Sequence changes in a minibinder against a Novosphingobium esterase

The target is an esterase from Novosphingobium: MTNYRYPSEQDHVPLILLVPGAPLAEGHWMNRWARWSEHCRVLELGLWDEPHRNTWVNKLNLAVRRADRPVVIVTDDIAALALAWWVEFESVGKENPVLGAIVVNPPNMDLPGADRRLSRFGACPRQPLPFTSFMVGDLDASMAQQRSMIRLAKDWDSFPVCDDTRGDWASGWMILQSVLGEVPAASFSPGWSYDENLAVKQALRQWAGI

The starting minibinder is: MSEEEEKELSRSIRLINRLKEARPVFIESVGDPELGKAYVNRLRYLAVFDPEWKDELEKVFDSL

Predicted complex (target, then binder):
């Protein structure tokens, strides 16, 4: 049992819309999250061999419009493009039901030719998202993938987070709580206490022997 | 993207690579694995978004 508490029992809990980039394997963390919480719902976009931008955007739009409560969108891999194009095509502004998004391991948008699945999406939109967002990547990803993700996070105005999403990704619930305003973003990112800044600096210098 | 922005991104990527290489020994030196992981997440953020910390990290890594 982790130290985390999942907020599944409150009347104002949003719909957590989990959008995979591929057919979900049984052990994928999105399947585990959906079994964990009645508030998590998987949206399978389909067309996995040849993803189609407008179809994916329409499916996402319908899921958000049919929600009976505010929504947090969690994308994995190429599903990040469904989110980005949905924001673009639907002219999503400040008055929308989405409280925030968690973008997990987006594909390399700087090298679209390397990933055939991207061929039908056009140039990735590079405008800030109109809601709080976190972009989660793995420190062990290639440098090219990390460069692409950092660039995307800056363009989308997303908070970049380094985390290991293998297994059940239980720590991702803390990121979700931050989207919901229940945990300060400082726990993962730039907002933070004096003591944490000083402690990190001291630990770094002590490790380096300076 | 401007030439200045590309240079800053390249600095950030180099720092992240140095951090990735140092991560297991750094976390061990912190002594608490969860705290060490939190510090690595913080340093990755600072390597991208904080100019003073970019300079600090370069200084630290260059001293090795």
């Amino acid at each position: 049992m982790t130290n985390y508490r999942y907020p599944s029992e409150q009347d104002h809990v949003p719909l957590i819309l989990l959008v995979p980039g591929a057919p979900l394997a049984e052990g994928h963390w999105m399947n585990r999250w959906a079994r964990w919480s009645e508030h998590c719902r998987v949206l399978e976009l389909g067309l996995w061999d040849e993803p189609h931008r407008n179809t994916w955007v329409n499916k996402l739009n319908l899921a958000v419009r049919r929600a009976d409560r505010p929504v947090v969108i969690v994308t994995d891999d190429i599903a990040a493009l469904a989110l980005a194009w949905w924001v673009e095509f639907e002219s999503v502004g400040k008055e929308n039901p989405v409280l925030g998004a968690i973008v997990v391991n987006p594909p390399n948008m700087d090298l679209p030719g390397a990933d055939r699945r991207l061929s039908r999406f056009g140039a990735c939109p590079r405008q800030p998202l109109p809601f709080t967002s976190f972009m989660v990547g793995d420190l062990d990803a290639s440098m090219a993938q990390q460069r692409s993700m950092i660039r995307l996070a800056k363009d989308w105005d997303s908070f970049p987070v380094c985390d290991d999403t293998r297994g059940d990704w239980a720590s991702g619930w803390m990121i979700l709580q931050s989207v919901l305003g229940e945990v300060p973003a400082a726990s993962f990112s730039p907002g933070w206490s004096y003591d944490e800044n000083l402690a990190v600096k001291q630990a770094l210098r002590q490790w380096a022997g300076i | 993207m401007s030439e200045e922005e590309e240079k800053e991104l390249s600095r950030s990527i180099r720092l992240i690579n140095r951090l990735k290489e140092a991560r297991p020994v750094f976390i061990e030196s912190v002594g608490d694995p969860e705290l060490g992981k939190a510090y690595v997440n913080r340093l990755r953020y600072l390597a991208v978004f904080d100019p003073e910390w970019k300079d600090e990290l370069e200084k630290v890594f260059d001293s090795l």

All structures and outcomes here come from computational prediction, and none has been measured.

1. The first design makes two changes to the binder, V25S in helix 1 and Y39L in helix 2, and computed binding goes up. Val25 only grazes the target's Trp207, whereas the hydroxyl of Ser25 forms a hydrogen bond to it. Leu39 keeps the tyrosine's contact with target Val200 but gives up Ala199 and Ala203. Elsewhere, the binder's Ile13 gains target Ile150, while its Lys20 and Arg23 let go of target Asp140. The serine's bond may outweigh the lost packing, though neither change is tested alone. Both carry forward, making this the parent, the design on which further changes are built.

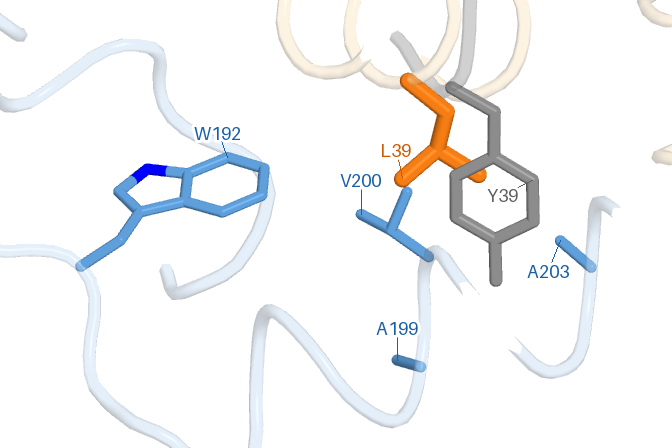
Y39L beside target Ala199, Val200 and Ala203, with the old side chain in gray, the new one in orange and target residues in blue. In every panel, a dashed line is a polar contact in that particular model; the discussion ignores those that don't recur across predictions.

2. M1I with R23M gives a predicted loss, so the parent stays. At the binder's N-terminus, Met1 rests against target Arg151, which the shorter, branched isoleucine hardly reaches. In helix 1, Met23 lies against target Leu139 as the arginine does, but without a positive charge. Binder Ile13 also loses target Ile150. Either thinner packing or the missing charge could be responsible.

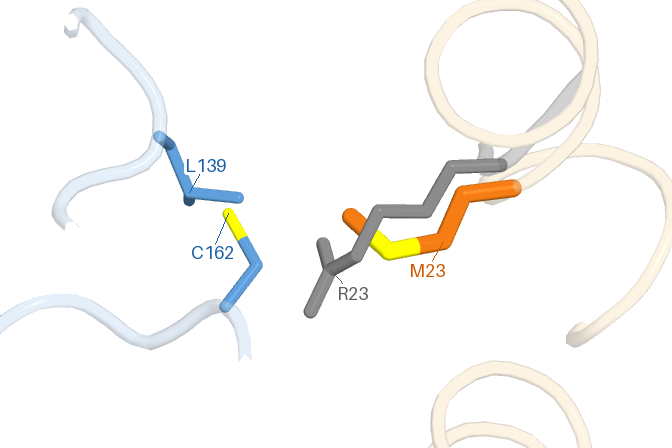
R23M with target Leu139 and Cys162.

3. K20Y, in helix 1, comes out far behind in the prediction and is dropped. The parent's Lys20 donates a hydrogen bond to the backbone of target Leu139. With tyrosine, the binder cannot be placed reliably, so there are no new contacts to interpret. A slender, flexible chain ending in an amine probably reaches this backbone in a way that a rigid ring cannot.

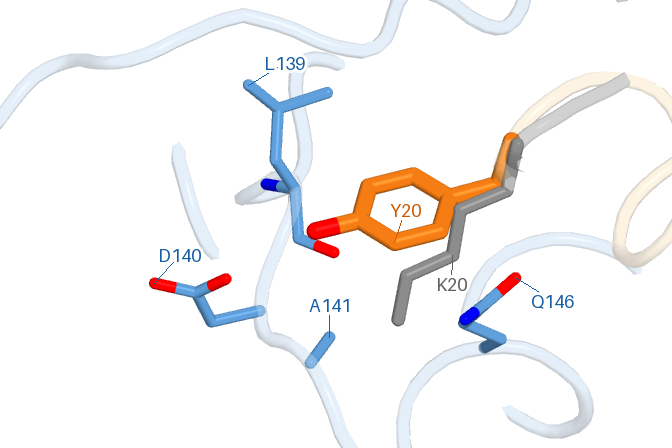
K20Y laid onto the parent's pose, near target Leu139, Asp140 and Gln146.

4. With R42K and F49K, both in helix 2, computed binding goes down. Arg42 lies against the target's Trp192 and Val200 and hydrogen-bonds to its Asn197, while lysine retains only Trp192. Lys49 forms a salt bridge with target Asp157, at the cost of the phenylalanine's packing against target Lys154 and Pro160. The new charge pair apparently does not make up for what the two positions surrender, and neither change is kept.

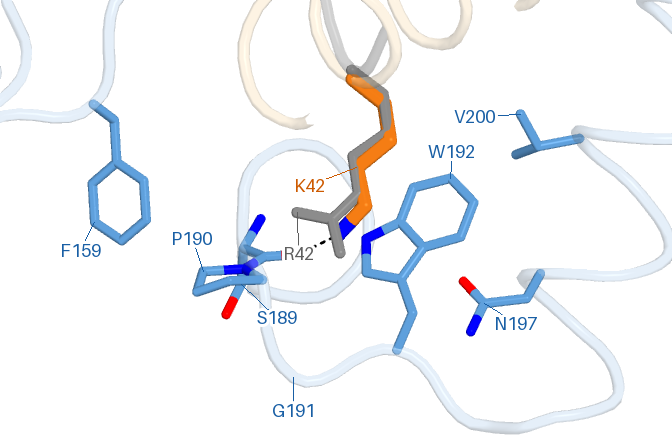
R42K among target Trp192, Asn197 and Val200.

5. Pairing N41E in helix 2 with V60I in helix 3 brings a large predicted loss. In the parent, Asn41 touches the target's Val161 and Phe188 and hydrogen-bonds to the backbone of its Cys162, while Val60 sits against target Leu204 and Ile210. The variant has no dependable modelled arrangement. Placing a negative charge beside nonpolar residues is a plausible cost, but the extra bulk at position 60 could also matter. The parent is retained.

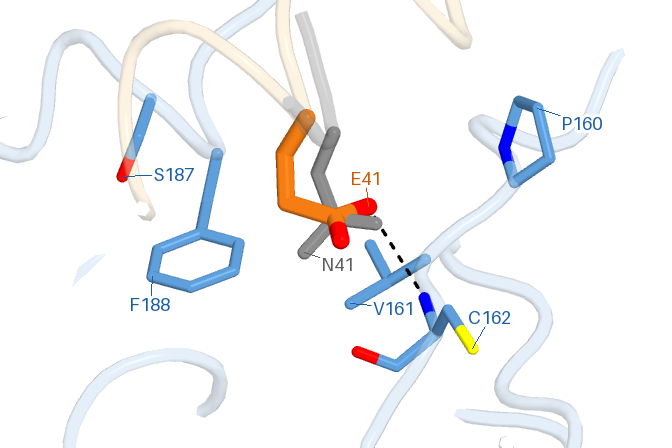
N41E next to target Val161, Cys162 and Phe188.

6. D32L and V60M together send computed binding sharply down, and both are discarded. Position 32, in a binder loop, has no consistent target contact with either side chain. Met60 keeps the valine's partners, target Leu204 and Ile210, and adds Arg205, but binder Leu57 loses its hold on Leu204. The longer side chain may displace its neighbor, or removing the aspartate may unsettle the loop.

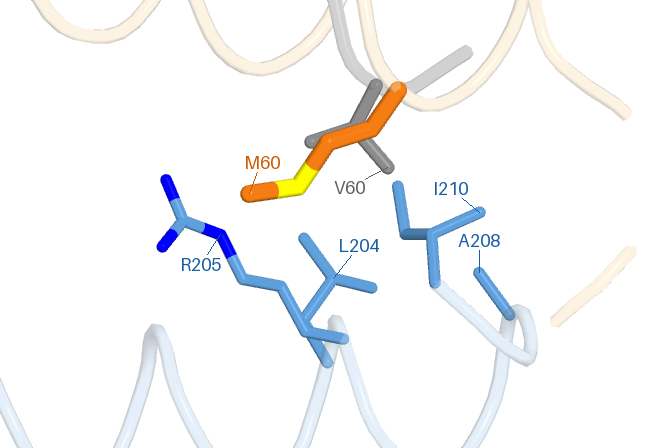
V60M with target Leu204, Arg205 and Ile210.

7. N17S leaves predicted binding about where it is. In helix 1, Asn17 leans on target Met143, which the smaller serine only brushes. The binder's Asn41 and Val60 also lose target Phe188 and Ile210, respectively. These contacts seem to contribute little in this setting, and the parent keeps its asparagine.

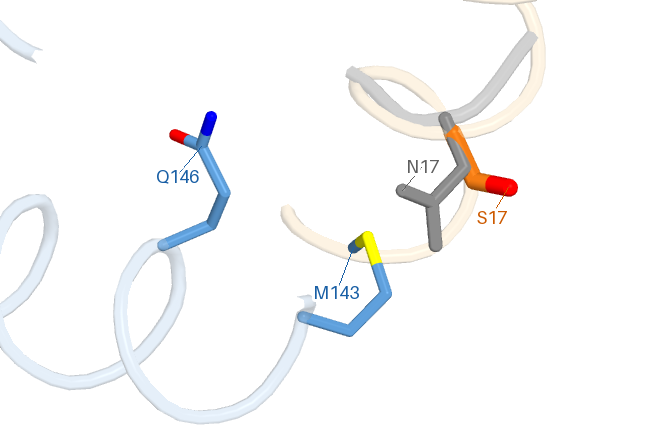
N17S near target Met143 and Gln146.

8. The design with A22M and F26W, both in helix 1, falls far behind the parent in the prediction and is set aside. Ala22 and Phe26 both meet target Trp207, and Phe26 also covers target Ala203 and Leu204. No trustworthy pose emerges for the variant. Both replacements are hydrophobic but larger, which suggests that this patch lacks room for at least one of them.

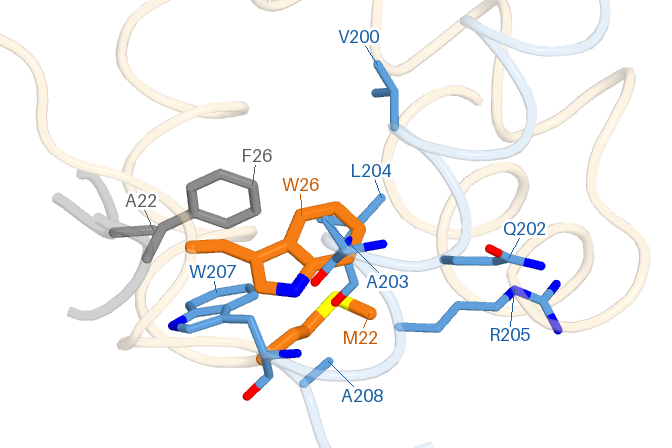
F26W and A22M laid onto the parent's pose, around target Ala203, Leu204 and Trp207.

9. L39Y and R44M, in helix 2, yield a predicted gain. The restored Tyr39 reaches target Ala203 as well as Val200. Met44 contacts target Cys162 just as the arginine does, offering a long nonpolar chain without the charge. In helix 1, Ile16 and Lys20 pick up target Gln146, and Lys20 also meets Cys162, although the binder's Met1, Trp53 and Val60 shed contacts. The credit cannot be divided between the two changes. This design becomes the parent, with Ser25 still in place.

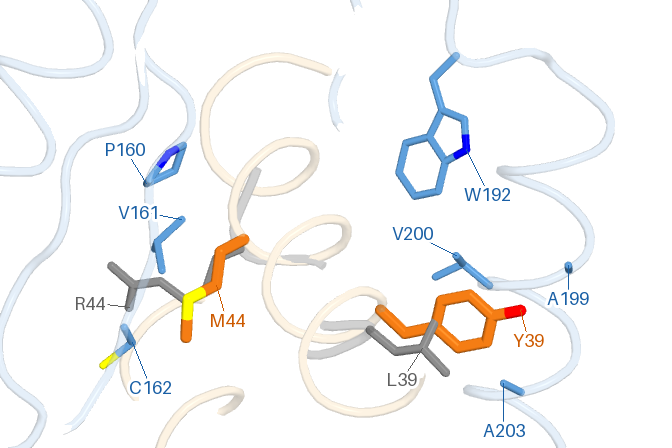
L39Y and R44M with target Cys162, Val200 and Ala203.

10. Computed binding drops when R42Q in helix 2 is combined with F61L in helix 3. Gln42 hydrogen-bonds to the target's Trp192 and Asn197 but lacks the arginine's contact with its Val200. Leu61 still touches target Trp207, though without an aromatic ring, and other contacts are both gained and lost. Since lysine at position 42 also misses Val200 in design 4, arginine's reach may matter, but each test includes a second change. The parent stands.

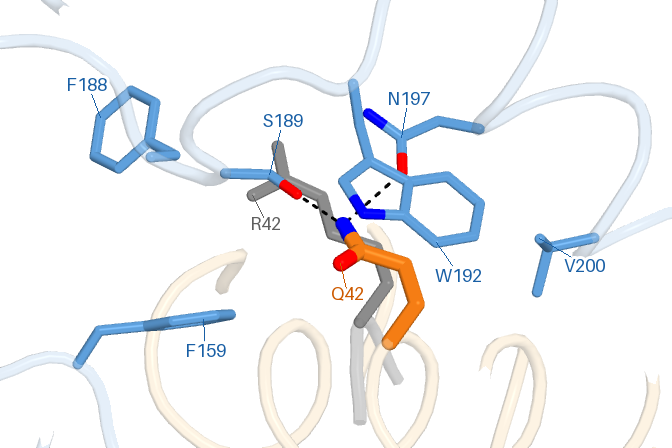
R42Q beside target Trp192, Asn197 and Val200.

11. N41F, alone in helix 2, comes out ahead in the prediction. Phenylalanine keeps the asparagine's contacts with target Val161 and Phe188 and extends to target Asp163 and Ile175. Helix 1 gains too, with Leu9 meeting target Ile150 and the backbone of Ile13 hydrogen-bonding to target Gln146. The ring likely fills a largely nonpolar hollow that a small amide leaves partly empty, a reading that also fits the glutamate result in design 5. Phe41 joins Ser25 and Met44 in the new parent.

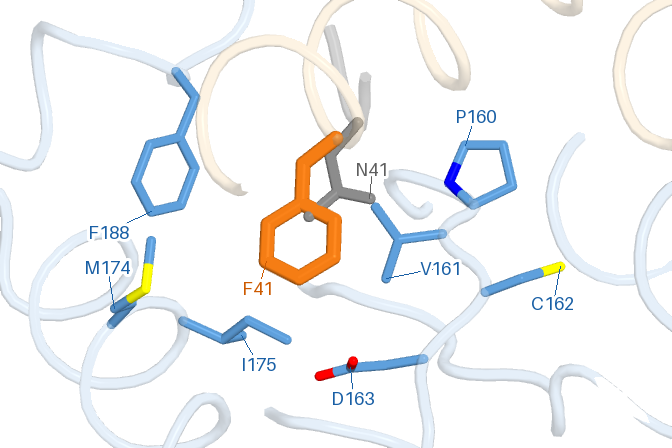
N41F among target Val161, Asp163, Ile175 and Phe188.

12. E6P causes a large predicted loss and is not adopted. Glu6, early in helix 1, forms a salt bridge with target Arg147, whereas proline makes no lasting contact. The binder's Met1 also leaves target Arg151, and its Ile13 and Ile16 lose their links to target Gln146. Proline removes the charge and lacks the backbone hydrogen that helices use for bonding, so it may disturb the helix as well.

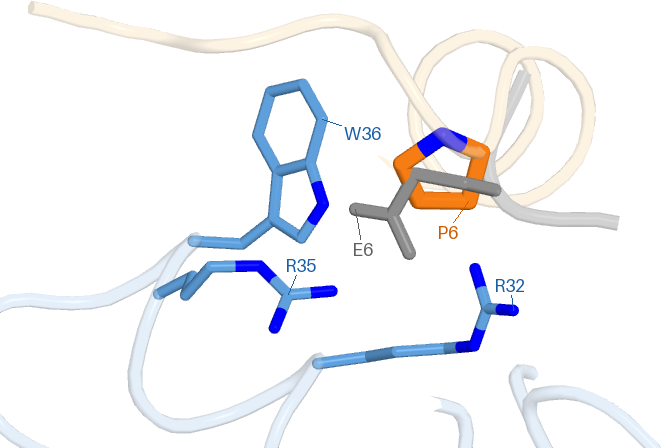
E6P with the parent laid onto the new pose, showing target Arg32, Arg35 and Trp36.

13. After F49S, in helix 2, computed binding falls steeply. Phe49 lies against target Lys154 and Pro160, while serine finds no stable partner. New contacts from the binder's Met44 and Ser63 come with the loss of several between helix 1 and target Gln146. Together with design 4, this suggests that the site favors a broad nonpolar face over a polar group. Phe49 stays.

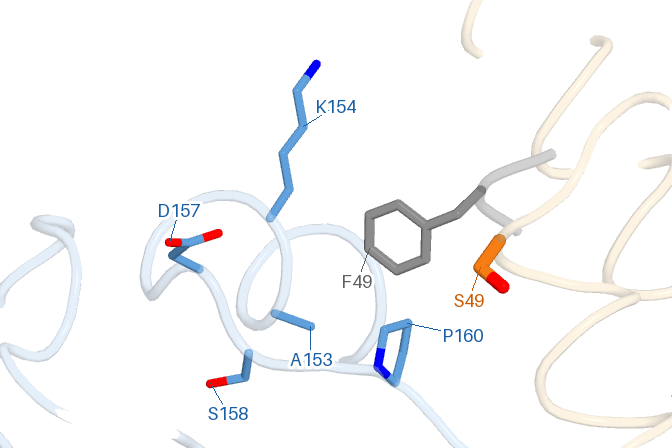
F49S next to target Lys154, Asp157 and Pro160.

14. V48L in helix 2 and V60F in helix 3 put the design far behind in the prediction. Leu48 retains target Ile150 and Pro160 but loses Lys154. Phe60 spreads from target Leu204 onto Trp207, Ala208 and Ile210, yet binder Ile16 comes away from target Gln146 and Ile150, and Ile13 loses its backbone hydrogen bond. Added bulk at either position may prevent helix 1 from seating properly. Both valines remain.

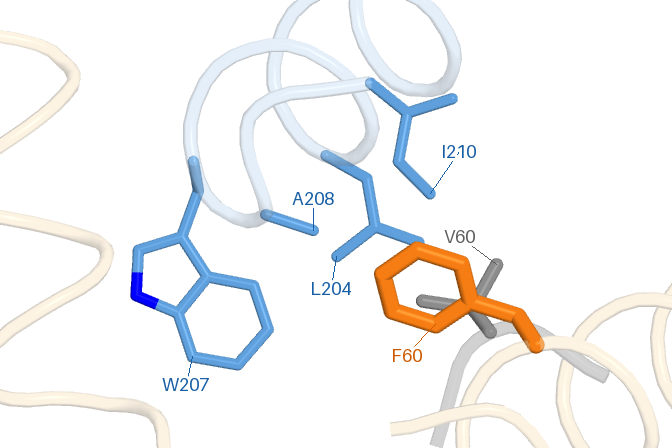
V60F with target Leu204, Trp207, Ala208 and Ile210.

15. N17Q comes out roughly level in the prediction and is not carried forward. In this parent, Asn17 hydrogen-bonds to target Gln146, whereas the longer glutamine rests on target Met143. Binder Arg42 also loses its bond to the backbone of target Ser189. Like serine in design 7, glutamine alters the contacts with little net effect, so position 17 appears to tolerate different polar side chains.

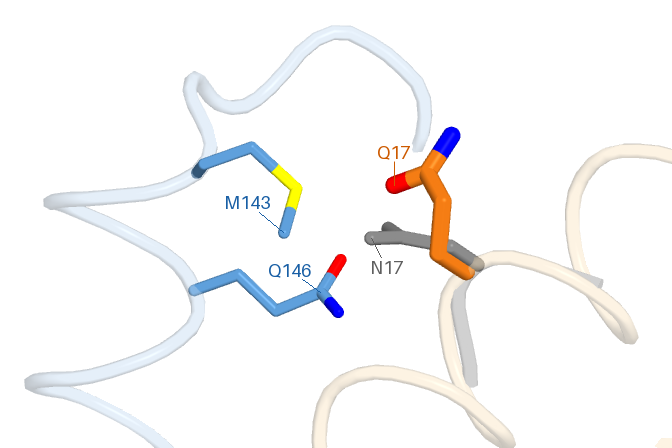
N17Q near target Met143 and Gln146.

16. Combining E34L with V60F produces a large predicted loss, leaving the parent unchanged. Position 34, in helix 2, only skims target Met174 with either residue. Phe60 again adds target Trp207 and Ala208, but binder Leu64 loses Ala208, and the binder's Lys37 and Ala38 lose target Met174 and Phe188, respectively. Every design that enlarges Val60 fares much worse, which points to crowding, although none changes that position alone.

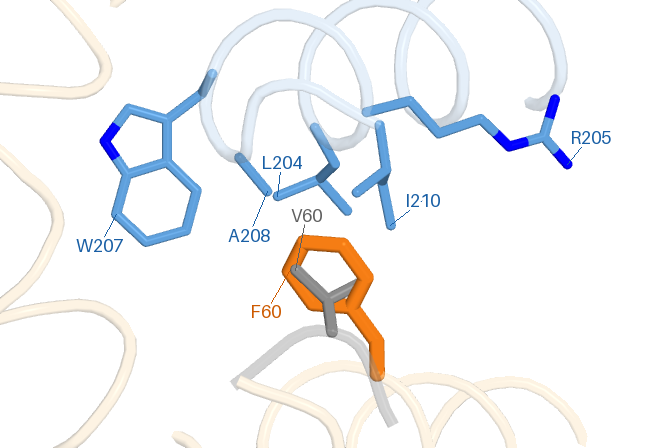
V60F beside target Leu204, Trp207 and Ala208.

17. Y45E drives computed binding far down and is rejected. Tyr45, in helix 2, rests against target Phe159, while glutamate holds no regular contact. The binder shifts on the target, and its Ile13 and Ile16 lose interactions with target Gln146. The aromatic contact probably helps position the whole binder, a job poorly suited to a charged side chain.

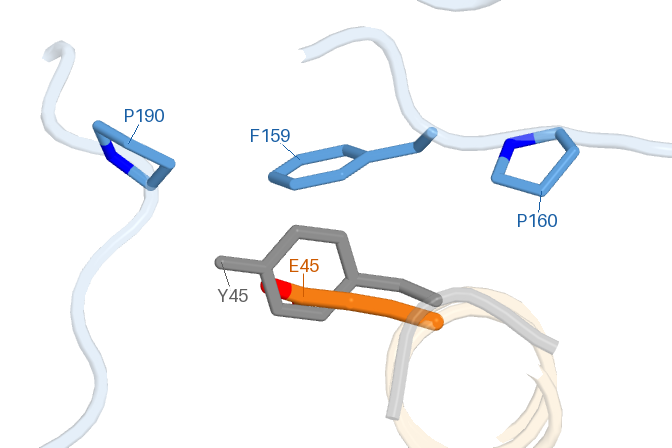
Y45E with target Phe159, Pro160 and Pro190.

18. For E6D, in helix 1, the result is a large predicted loss, and the parent keeps Glu6. Aspartate preserves the salt bridge with target Arg147, so the local contact does not explain the drop. Farther along the helix, Ile13 and Ile16 again lose their interactions with target Gln146. Maintaining the bridge with a side chain one carbon shorter may pull the helix out of its preferred position.

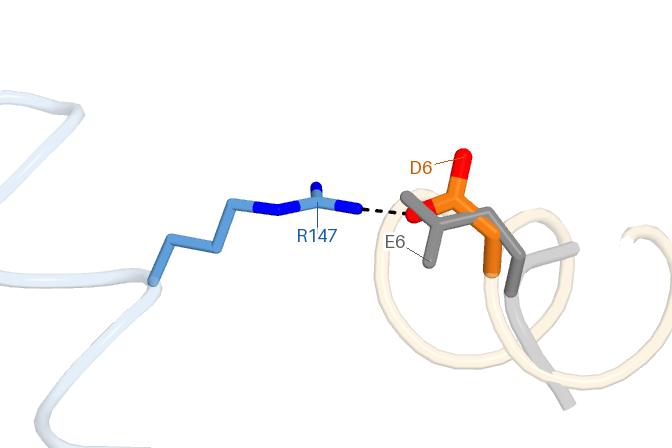
E6D facing target Arg147.

The best design overall is design 11, which differs from the start by V25S, N41F and R44M. It comes out far ahead of the start in the prediction, and its interface is modelled with confidence.

Its sequence is: MSEEEEKELSRSIRLINRLKEARPSFIESVGDPELGKAYVFRLMYLAVFDPEWKDELEKVFDSL

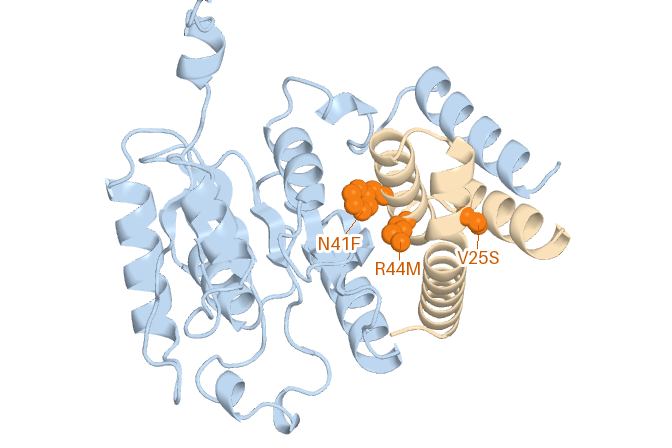
The final complex, with the target in pale blue, the binder in pale orange and side chains that differ from the start as orange spheres.

The predictions favor a binder with well-fitted nonpolar side chains along helix 2. The clearest evidence is for aromatic rings: Phe41 against target Val161, Ile175 and Phe188, Tyr45 against target Phe159, and Phe49 against target Lys154 and Pro160. Tyr39 and Met44 are supported only as a pair. Target Trp207 centers another patch, surrounded by the binder's Ala22, Phe26, Phe61 and Leu64, with Ser25 supplying a hydrogen bond.

Among polar residues, the predictions favor sufficient reach: Glu6 for target Arg147, Lys20 for the backbone of target Leu139 and, less certainly, Arg42 for target Asn197. Binder position 17 accepts asparagine, serine or glutamine about equally. On the binder, they disfavor proline or aspartate at 6, tyrosine at 20, and small polar or charged replacements for the rings at 45 and 49. Paired changes also suggest avoiding extra bulk at 22, 26, 48 and especially 60, where a larger side chain can touch more of the target while predicted binding falls.